Side-chain replacements in an antibody Fv against a Chryseobacterium ACT domain-containing protein

Our target was an ACT domain-containing protein from Chryseobacterium: MKKEHKEYTITAYTEDCLGLISRINAIFSRRRISMVNFNMGPVETENIRKFVITIRETEESVQKITRQMEKQVDILEVHYHRNPYFTAIEHAS

We began with this Fv, its VH and VL each numbered sequentially: VH: QVQLQESGPGLVAPSQSLSITCTVSGFSRSLLLINWVRQPPGKGLEWLGMIELAGEPYYNSALKSRLSISKDNSKSQVFLKMNSLHTDDTARYYCARNQHLTIAYWGQGTTVTVSS VL: DIVLTQSPASLSASVGETVTITCRASGNIYDWLAWYQQKQGKSPQLLVYYADELADGVPSRFSGSGSGTQYSLKINSLQPDDFGSYYCQHLSSPRTFGGGTKLEIK

The two are predicted to dock like this:
């Protein structure tokens, strides 16, 4: 039985270090989750990167990912929210 | 240790705006994910919103139209503004910093009374 | 939006007793719940996060439990300093608090 998928945005702030993008990506690829959008860029604070990652998943899945990210040593803060204007249920992904 | 201190107006007339400043100290990146929470006298806690490191605010949807959260990282300060005050906005207002996706470090709070 | 319902709203107990406070969520929140203690006239303090993990410095006589929609905070062997209000909070959108439970000395 398919669970309802909604669109979620995960925002994370990390220390900039070698292999950062690969480590962030591995969290999603191990769960076989495709990213709708992935954006990484600098912030005013030196040596910090902001990640904005959009996925279409169950809330349970997003919560597991966010909790896993929060446990990483390099993650300074992370949170997620549902994209309120996207409520369509995806068929056959 | 991380210390947060709120500074606000005390007494404000209805229909006016309140502005509260949260000053954060004791940590080199002290403005990581700051929350605003209020508590009316004798009542429970209400989450108002938060602001992330880069300055993007997030609001309680019921109050979003009246709230503005901003920050100045160079001064280690976060600002709450609430417009169109009603007597129901009388409360103790807290700023607080996250740890482990939860609100771990709280200021002492500042009382704002909305009265004629 | 997730609604948290705490029970009881108030509770009287004696020093040395064991009490349990509950928090019911209107939908599954997957252990994304925290418990806070607020002593009269003081700021809230974090007790438990992720439903059952004790925050640093919290005595082991506090414990959290539960899953799905039903969560509990247990306080063994009440101390005088434990009297006050207790709040649960959902840790994601919306970041709502429960209505609180006031724990009073009998």
């Amino acid at each position: 039985m398919k669970k309802e998928h909604k669109e979620y945005t995960i925002t994370a702030y990390t220390e900039d270090c070698l292999g950062l993008i690969s480590r962030i990506n591995a969290i999603f690829s191990r769960r076989r989750i495709s990213m709708v959008n992935f954006n990484m860029g600098p912030v005013e604070t030196e040596n910090i990167r902001k990640f904005v990652i959009t996925i279409r998943e169950t809330e349970e899945s997003v919560q597991k990912i966010t909790r896993q990210m929060e446990k990483q040593v390099d993650i300074l803060e992370v949170h997620y929210h549902r994209n309120p204007y996207f409520t369509a249920i995806e068929h056959a992904s | 240790q991380v210390q947060l201190q709120e500074s606000g107006p005390g007494l404000v007339a209805p229909s006016q705006s309140l502005s509260i400043t949260c000053t954060v100290s004791g940590f080199s990146r002290s403005l990581l994910l700051i929350n605003w929470v209020r508590q009316p006298p004798g009542k429970g806690l209400e989450w108002l919103g938060m602001i992330e490191l880069a300055g993007e605010p997030y609001y309680n949807s019921a109050l979003k139209s009246r709230l503005s959260i901003s920050k100045d990282n160079s001064k280690s300060q976060v600002f709450l503004k609430m417009n169109s005050l009603h007597t129901d906005d009388t409360a103790r207002y807290y700023c607080a910093r996250n740890q482990h996706l939860t609100i771990a470090y709280w200021g002492q709070g500042t009382t704002v009374t909305v009265s004629s | 939006d997730i609604v948290l319902t705490q029970s009881p709203a108030s509770l009287s107990a004696s020093v040395g007793e064991t009490v349990t406070i509950t928090c019911r969520a209107s939908g599954n929140i997957y252990d994304w719940l925290a418990w806070y203690q607020q002593k009269q006239g003081k700021s809230p303090q974090l007790l438990v996060y992720y439903a059952d993990e004790l925050a640093d410095g919290v005595p082991s006589r506090f414990s959290g439990s539960g899953s799905g929609t039903q969560y509990s905070l247990k306080i063994n062997s009440l101390q005088p300093d434990d009297f006050g209000s207790y709040y649960c909070q959902h840790l994601s959108s919306p970041r709502t608090f429960g209505g609180g439970t006031k724990l009073e000395i009998k």

All structures and binding effects here were computed, and none was tested by experiment.

1. The first step, VH Arg29Tyr/VL Tyr30Phe, was predicted to make the binder stickier toward the target. In CDR-H1, the arginine had formed a salt bridge with target Glu15 and touched Ile48. Tyrosine hydrogen-bonded to that same glutamate and lay against target Thr45, Ile48 and Leu76. In CDR-L1, phenylalanine kept the old contacts with target Glu60 and Gln63. The broader packing of VH Tyr29 seemed the likelier cause, though neither replacement was tried alone. Both were carried forward.

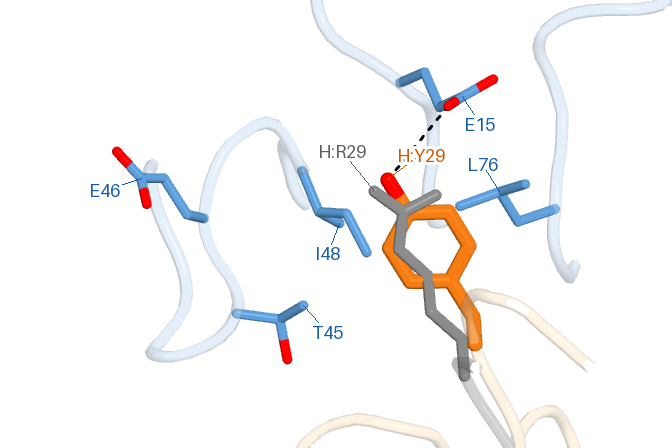
VH Arg29Tyr, with the old side chain in gray, the new one in orange, and target Glu15, Thr45, Ile48 and Leu76 in blue. In every panel, a dashed line is a polar contact in that particular model; the discussion ignores those that don't recur across predictions.

2. For this binder, VH Met50Phe was roughly binding-neutral in the prediction. The CDR-H2 methionine had only grazed target His79, while the phenylalanine ring rested against it. That closer contact brought no clear benefit, so methionine stayed.

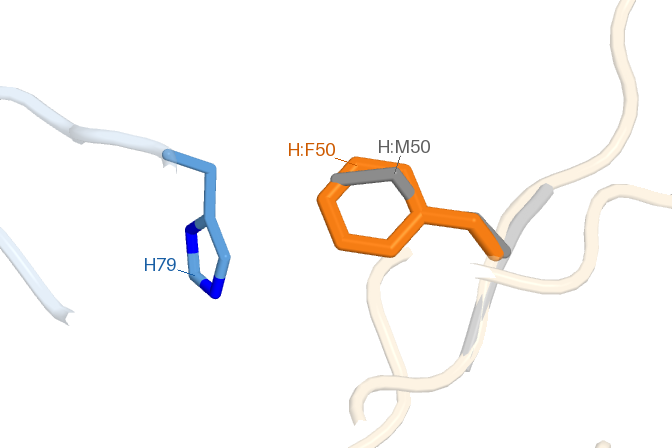
VH Met50Phe beside target His79.

3. VH Leu32His/VH Leu53Ile left us with a weaker predicted binder. Histidine in CDR-H1 still touched target Leu76. Isoleucine in CDR-H2 kept the contact with target Tyr13 and the backbone hydrogen bond to Glu77, but shifted from Ile48 toward Leu76 and Glu77. Either that shift or a polar histidine against a greasy leucine could have been the cost. Neither replacement was kept.

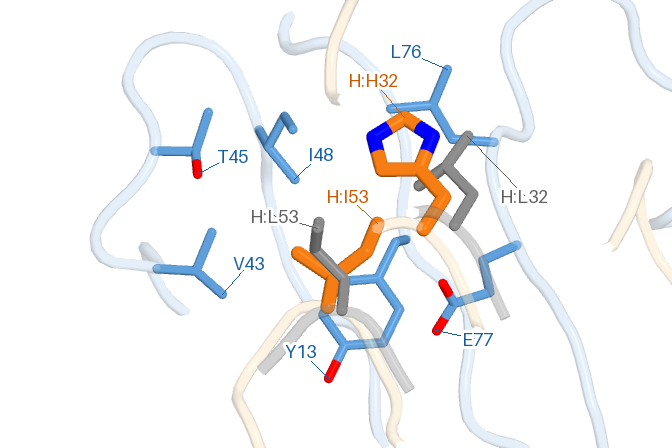
VH Leu32His/VH Leu53Ile with target Tyr13, Ile48, Leu76 and Glu77.

4. With VL Phe30Lys, modeled target engagement fell below that of the best design so far. The ring had lain against target Glu60 and Gln63, whereas lysine only brushed Gln63 and formed no salt bridge with the glutamate. This spot apparently suited a broad aromatic face better than a flexible positive charge, and phenylalanine remained.

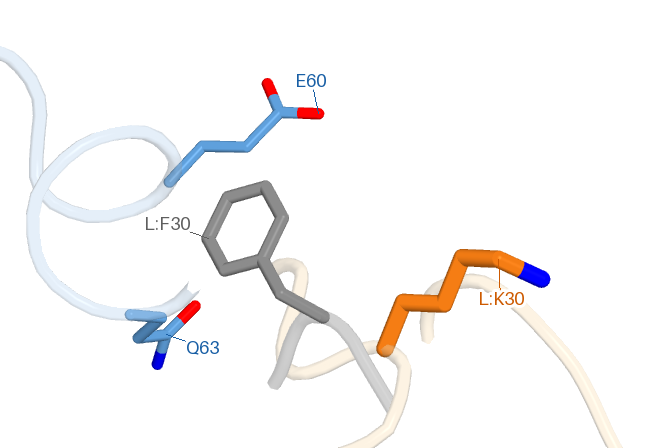
VL Phe30Lys beside target Glu60 and Gln63.

5. VH Glu52Asp/VH Leu53Phe rendered the binder stickier in the model. The shorter CDR-H2 acid gave up a salt bridge with target Lys50 but kept its hydrogen bonds to Tyr13 and His79, still near the like charge of Glu77. Phenylalanine preserved leucine's contacts and also reached target Val43 and Thr45. Elsewhere, VH Tyr29 left target Thr45, and hydrogen bonds disappeared between the VH Ala54 backbone and target Tyr13, and between VL Ser92 and target Tyr80. The larger ring may have outweighed those losses, but the gain belonged to the pair, and both went forward.

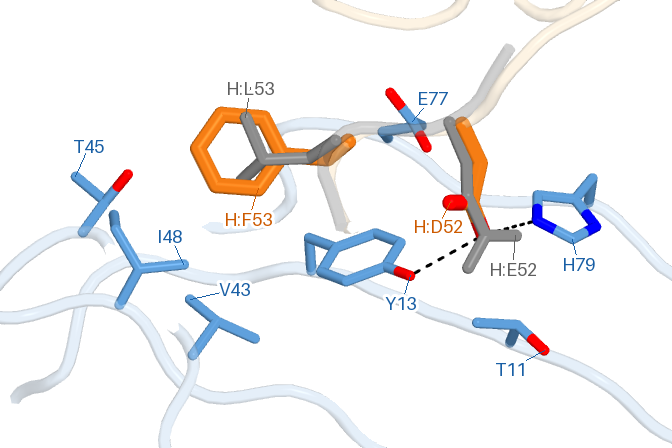
VH Glu52Asp/VH Leu53Phe among target Tyr13, Val43, Thr45, Ile48, Glu77 and His79.

6. VH Leu32Ile/VH Leu33Pro was predicted to hinder binding severely. In CDR-H1, VH Leu32 had touched target Leu76, and the VH Leu33 backbone had hydrogen-bonded to target Glu77. The variant could not be placed reliably on the target, so its contacts were unknown. Proline, with its constrained backbone and missing amide hydrogen, was a plausible but unproven cause. The pair was dropped.

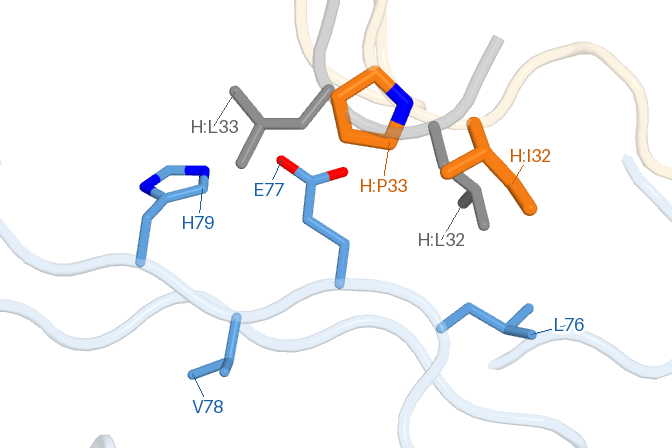
VH Leu32Ile/VH Leu33Pro with target Leu76, Glu77, Val78 and His79.

7. VH Leu33Tyr/VH Phe53Val gave a weaker computed binder. Tyrosine spread over target Tyr13, Glu77 and His79 and hydrogen-bonded to that histidine, while VH Asp52 lost its own bond there. Valine fell short of target Val43 and Thr45, and both replaced positions lost their backbone hydrogen bonds to target Glu77. The added contacts apparently could not compensate, and neither replacement stayed.

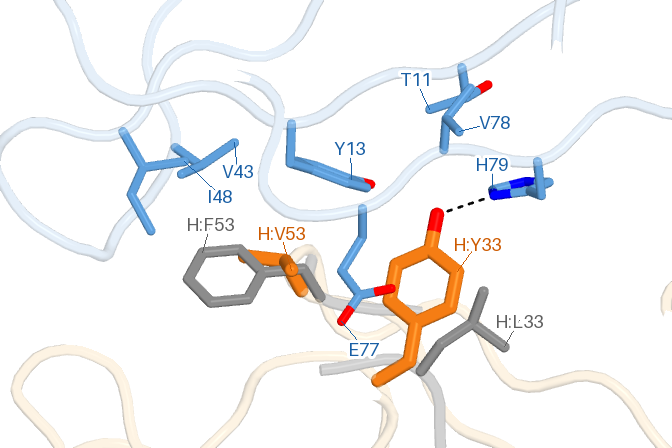
VH Leu33Tyr/VH Phe53Val near target Tyr13, Val43, Ile48, Glu77 and His79.

8. After VH Tyr58Leu/VL Trp32Ile, predicted engagement was comparable to that of the best design so far. Leucine in CDR-H2 kept target His81 but lost His79, and isoleucine in CDR-L1 kept target Gln63 but lost Thr66 and Tyr80. New interactions may have balanced this, including a salt bridge from VL Asp31 to target Arg67 and a backbone hydrogen bond from VL Leu91 to target Tyr80. The aromatic residues were retained.

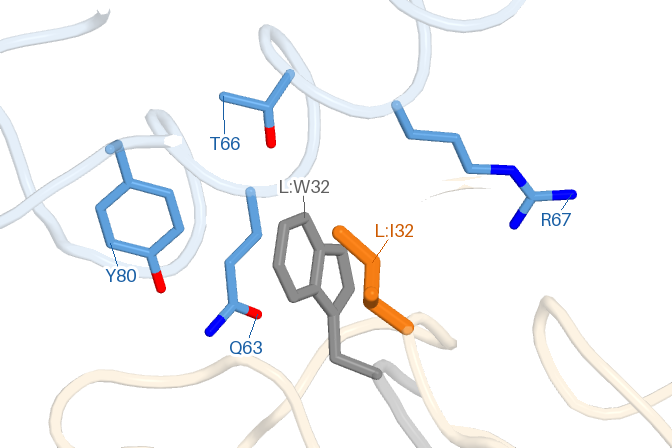
VL Trp32Ile with target Gln63, Thr66, Arg67 and Tyr80.

9. VH Tyr58Phe/VH Leu101Met left the modeled binder about as sticky as before. Phenylalanine held on to target His79 but not His81. In CDR-H3, methionine gave up leucine's contacts with target Thr66 and Val78, and its backbone gained a hydrogen bond to target Glu70 as VH His100 lost one. VL Ser92 also regained its bond to target Tyr80. The exchange looked roughly even and was not carried forward.

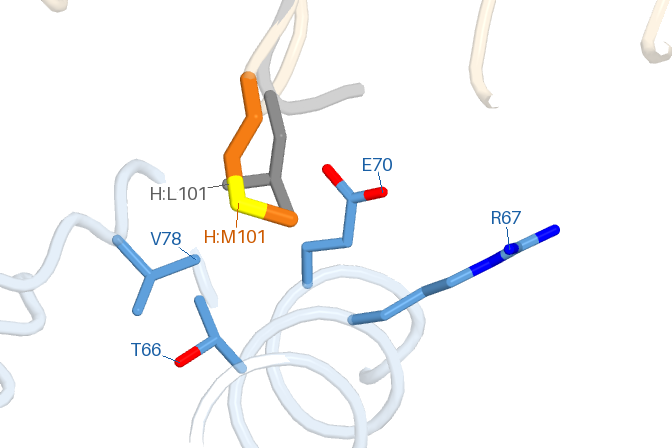
VH Leu101Met among target Thr66, Arg67, Glu70 and Val78.

10. For this binder, VH Leu33Arg/VH Tyr58Leu was expected to hinder binding. Arginine kept the backbone bond to target Glu77, added a salt bridge with it, and hydrogen-bonded to the target Val78 backbone. Meanwhile, VH Leu58 made no lasting contact, and VH Met50 lost target His79. Reduced packing on the target histidines, or the cost of stripping water from arginine, may have outweighed the new charge pairing. The pair was set aside.

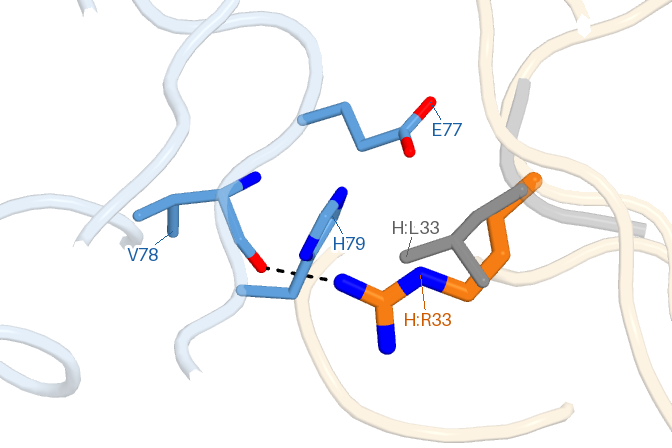
VH Leu33Arg beside target Glu77, Val78 and His79.

11. VH Ala54Gly made the Fv a stronger predicted binder. Alanine had rested against target Tyr13, and glycine instead restored the backbone hydrogen bond to it that had vanished in step 5. VL Ser92 recovered its bond to target Tyr80, although VH Tyr29 lost packing against target Glu15 and VL Glu53 lost a salt bridge with target Lys71. Removing the methyl group probably let CDR-H2 settle more comfortably. This replacement came alone, so it earned the credit, and it was carried forward.

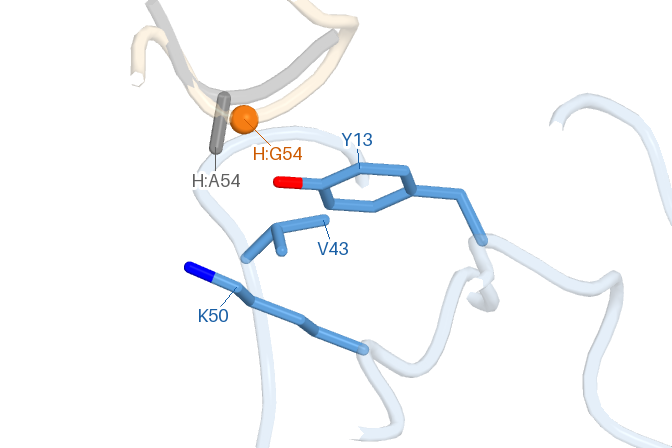
VH Ala54Gly near target Tyr13, Val43 and Lys50.

12. With VH Leu31Ser/VH Tyr58Lys, computed engagement dropped far below that of the best design so far. The CDR-H1 leucine had only skimmed target Glu77, and serine made no stable contact. Lysine kept target His81 but lost His79, much as leucine had in step 8. These modest contact changes did not explain so large a fall. Both replacements were discarded.

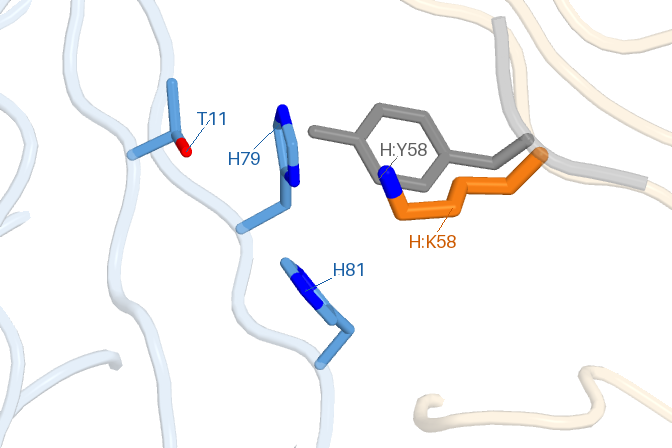
VH Tyr58Lys with target Thr11, His79 and His81.

13. VH Tyr29Thr/VL Ser92Asn rendered the binder far less sticky in the prediction. Threonine lost tyrosine's hold on target Glu15, Ile48 and Leu76, while asparagine in CDR-L3 touched target Tyr80 without serine's hydrogen bond. VH Leu32 and VH Leu101 also lost packing, and VH Leu33 lost its backbone bond to target Glu77, suggesting a wider loosening of the interface. Neither replacement was kept.

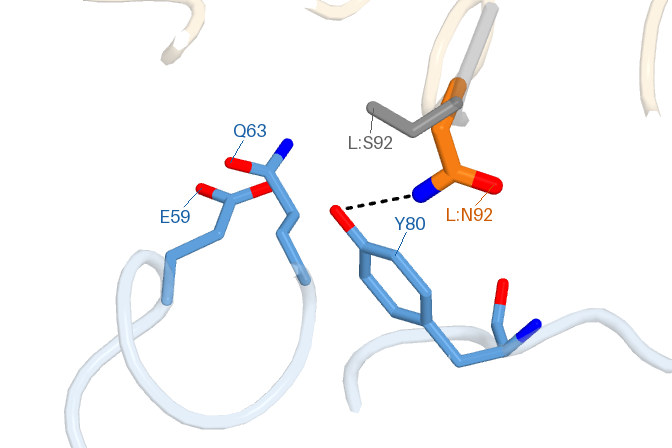
VL Ser92Asn near target Glu59, Gln63 and Tyr80.

14. VH Phe53Glu/VL Glu53Leu greatly hindered modeled binding. The new VH glutamate still touched target Tyr13 and Ile48 and even hydrogen-bonded to Thr45, but it brought negative charge to a largely nonpolar patch near target Glu77. In CDR-L2, leucine reduced a salt bridge with target Arg67 to a glancing contact. Both changes in charge could have hurt, and the pair was dropped.

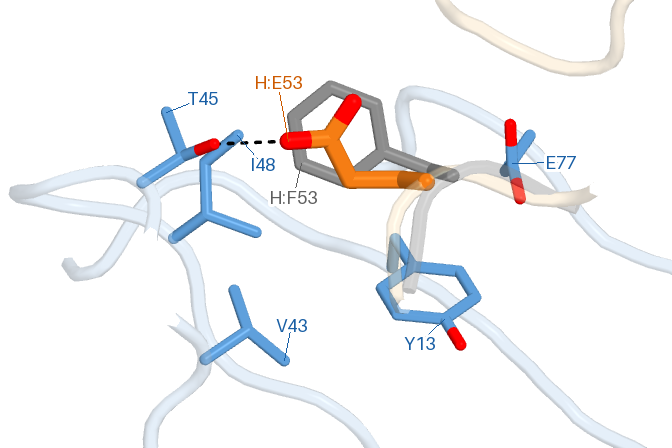
VH Phe53Glu among target Tyr13, Val43, Thr45, Ile48 and Glu77.

15. VH Tyr29Arg/VH Phe53Leu, a return to two starting residues, left a weaker predicted binder. Arginine lost tyrosine's contacts without recovering its original salt bridge to target Glu15. Leucine kept target Tyr13 and picked up Leu76, but lost Thr45 and Ile48. This supported the two rings jointly without separating their contributions, and both rings stayed.

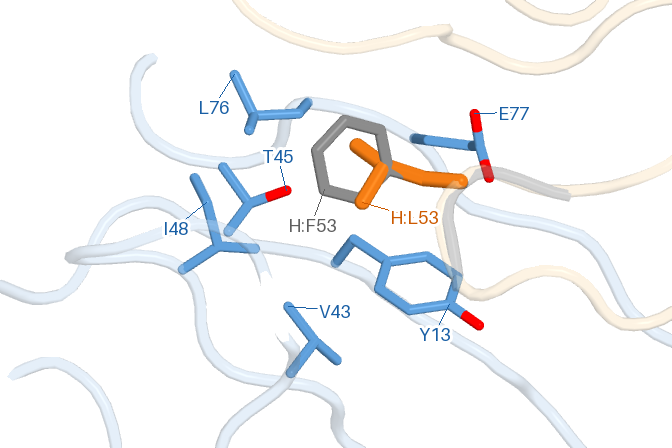
VH Phe53Leu with target Tyr13, Thr45, Ile48 and Leu76.

16. VH Gly54Arg sharply reduced predicted engagement relative to the best design so far. Glycine's backbone had hydrogen-bonded to target Tyr13, but with arginine the model found no trustworthy bound arrangement. Since glycine had also outperformed alanine, limited room or a need for backbone flexibility seemed likely. Glycine remained.

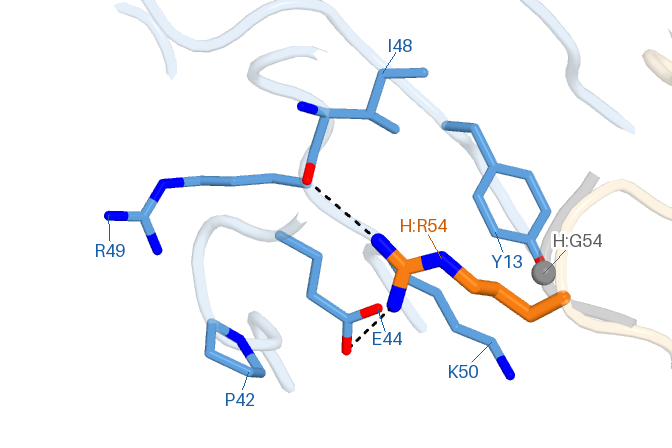
VH Gly54Arg with target Tyr13, Pro42, Glu44, Ile48, Arg49 and Lys50.

17. VH Phe53Leu/VL Ser92Gly was computed to make the binder less sticky. Leucine kept target Tyr13 and the backbone bond to Glu77, but again lost Thr45 and Ile48. Glycine, lacking serine's hydroxyl, lost the hydrogen bond to target Tyr80 and scarcely reached that residue. Either smaller side chain could have been responsible, and neither was adopted.

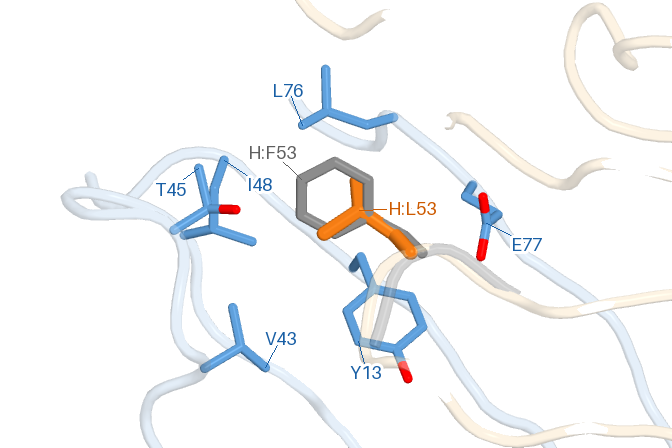
VH Phe53Leu beside target Tyr13, Val43, Thr45, Ile48 and Glu77.

18. For this binder, VH Asp52Pro/VH Tyr58Gly was predicted to hinder binding heavily. Proline removed the like charge near target Glu77, but also the hydrogen bonds to target Tyr13 and His79. Glycine gave up tyrosine's packing against target His79 and His81. Together they probably undid much of CDR-H2's grip and may have reshaped the loop. They were not kept.

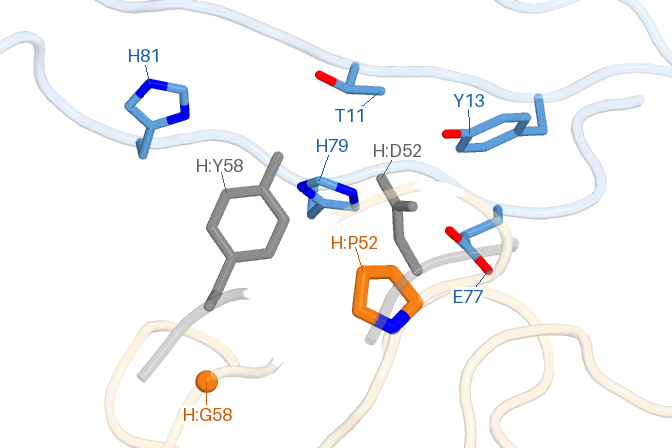
VH Asp52Pro/VH Tyr58Gly with target Thr11, Tyr13, Glu77, His79 and His81.

The best design overall came from step 11 and carried VH Arg29Tyr/VH Glu52Asp/VH Leu53Phe/VH Ala54Gly/VL Tyr30Phe. It was predicted to bind far better than the starting Fv, with moderate confidence in the modeled interface.

Its sequence was: VH: QVQLQESGPGLVAPSQSLSITCTVSGFSYSLLLINWVRQPPGKGLEWLGMIDFGGEPYYNSALKSRLSISKDNSKSQVFLKMNSLHTDDTARYYCARNQHLTIAYWGQGTTVTVSS VL: DIVLTQSPASLSASVGETVTITCRASGNIFDWLAWYQQKQGKSPQLLVYYADELADGVPSRFSGSGSGTQYSLKINSLQPDDFGSYYCQHLSSPRTFGGGTKLEIK

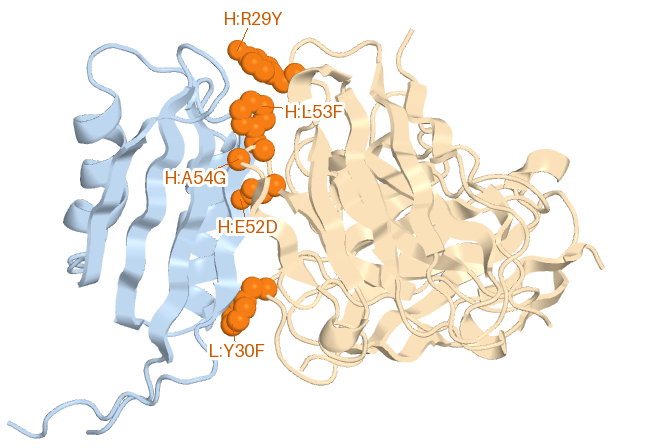
The whole final complex, with the target in pale blue, the binder in pale orange, and side chains that differ from the start as orange spheres.

So what did this target want from a binder? The predictions favored aromatic side chains around target Ile48: VH Tyr29, which also hydrogen-bonded to target Glu15, and VH Phe53, which covered target Tyr13 and Thr45. Each arrived with a partner replacement, so its individual value remained an inference. Single replacements gave clearer support for glycine at VH 54 and for a ring over lysine at VL 30.

Along the target's strands, the favored design used a short hydrogen-bonding acid, VH Asp52, against target Tyr13 and His79, with backbone bonds from VH Leu33 and VH Phe53 to target Glu77. VH Leu32 covered target Leu76, and the small hydroxyl of VL Ser92 met target Tyr80. On the target's helix, VH His100 and VL Tyr50 hydrogen-bonded to Glu70, while acidic VL Glu53 paired with target Arg67. VH 58, VH 101 and VL 32 supplied packing and tolerated other hydrophobic residues in some pairings.

The predictions argued against a bulky, charged residue at VH 54. With the caution due to paired replacements, they also disfavored proline at VH 33 or 52, smaller or charged residues at VH 29 and 53, and lysine or glycine at VH 58. Above all, they favored preserving packing and backbone hydrogen bonds together, since a new salt bridge or side-chain hydrogen bond often failed to make up for what had been lost.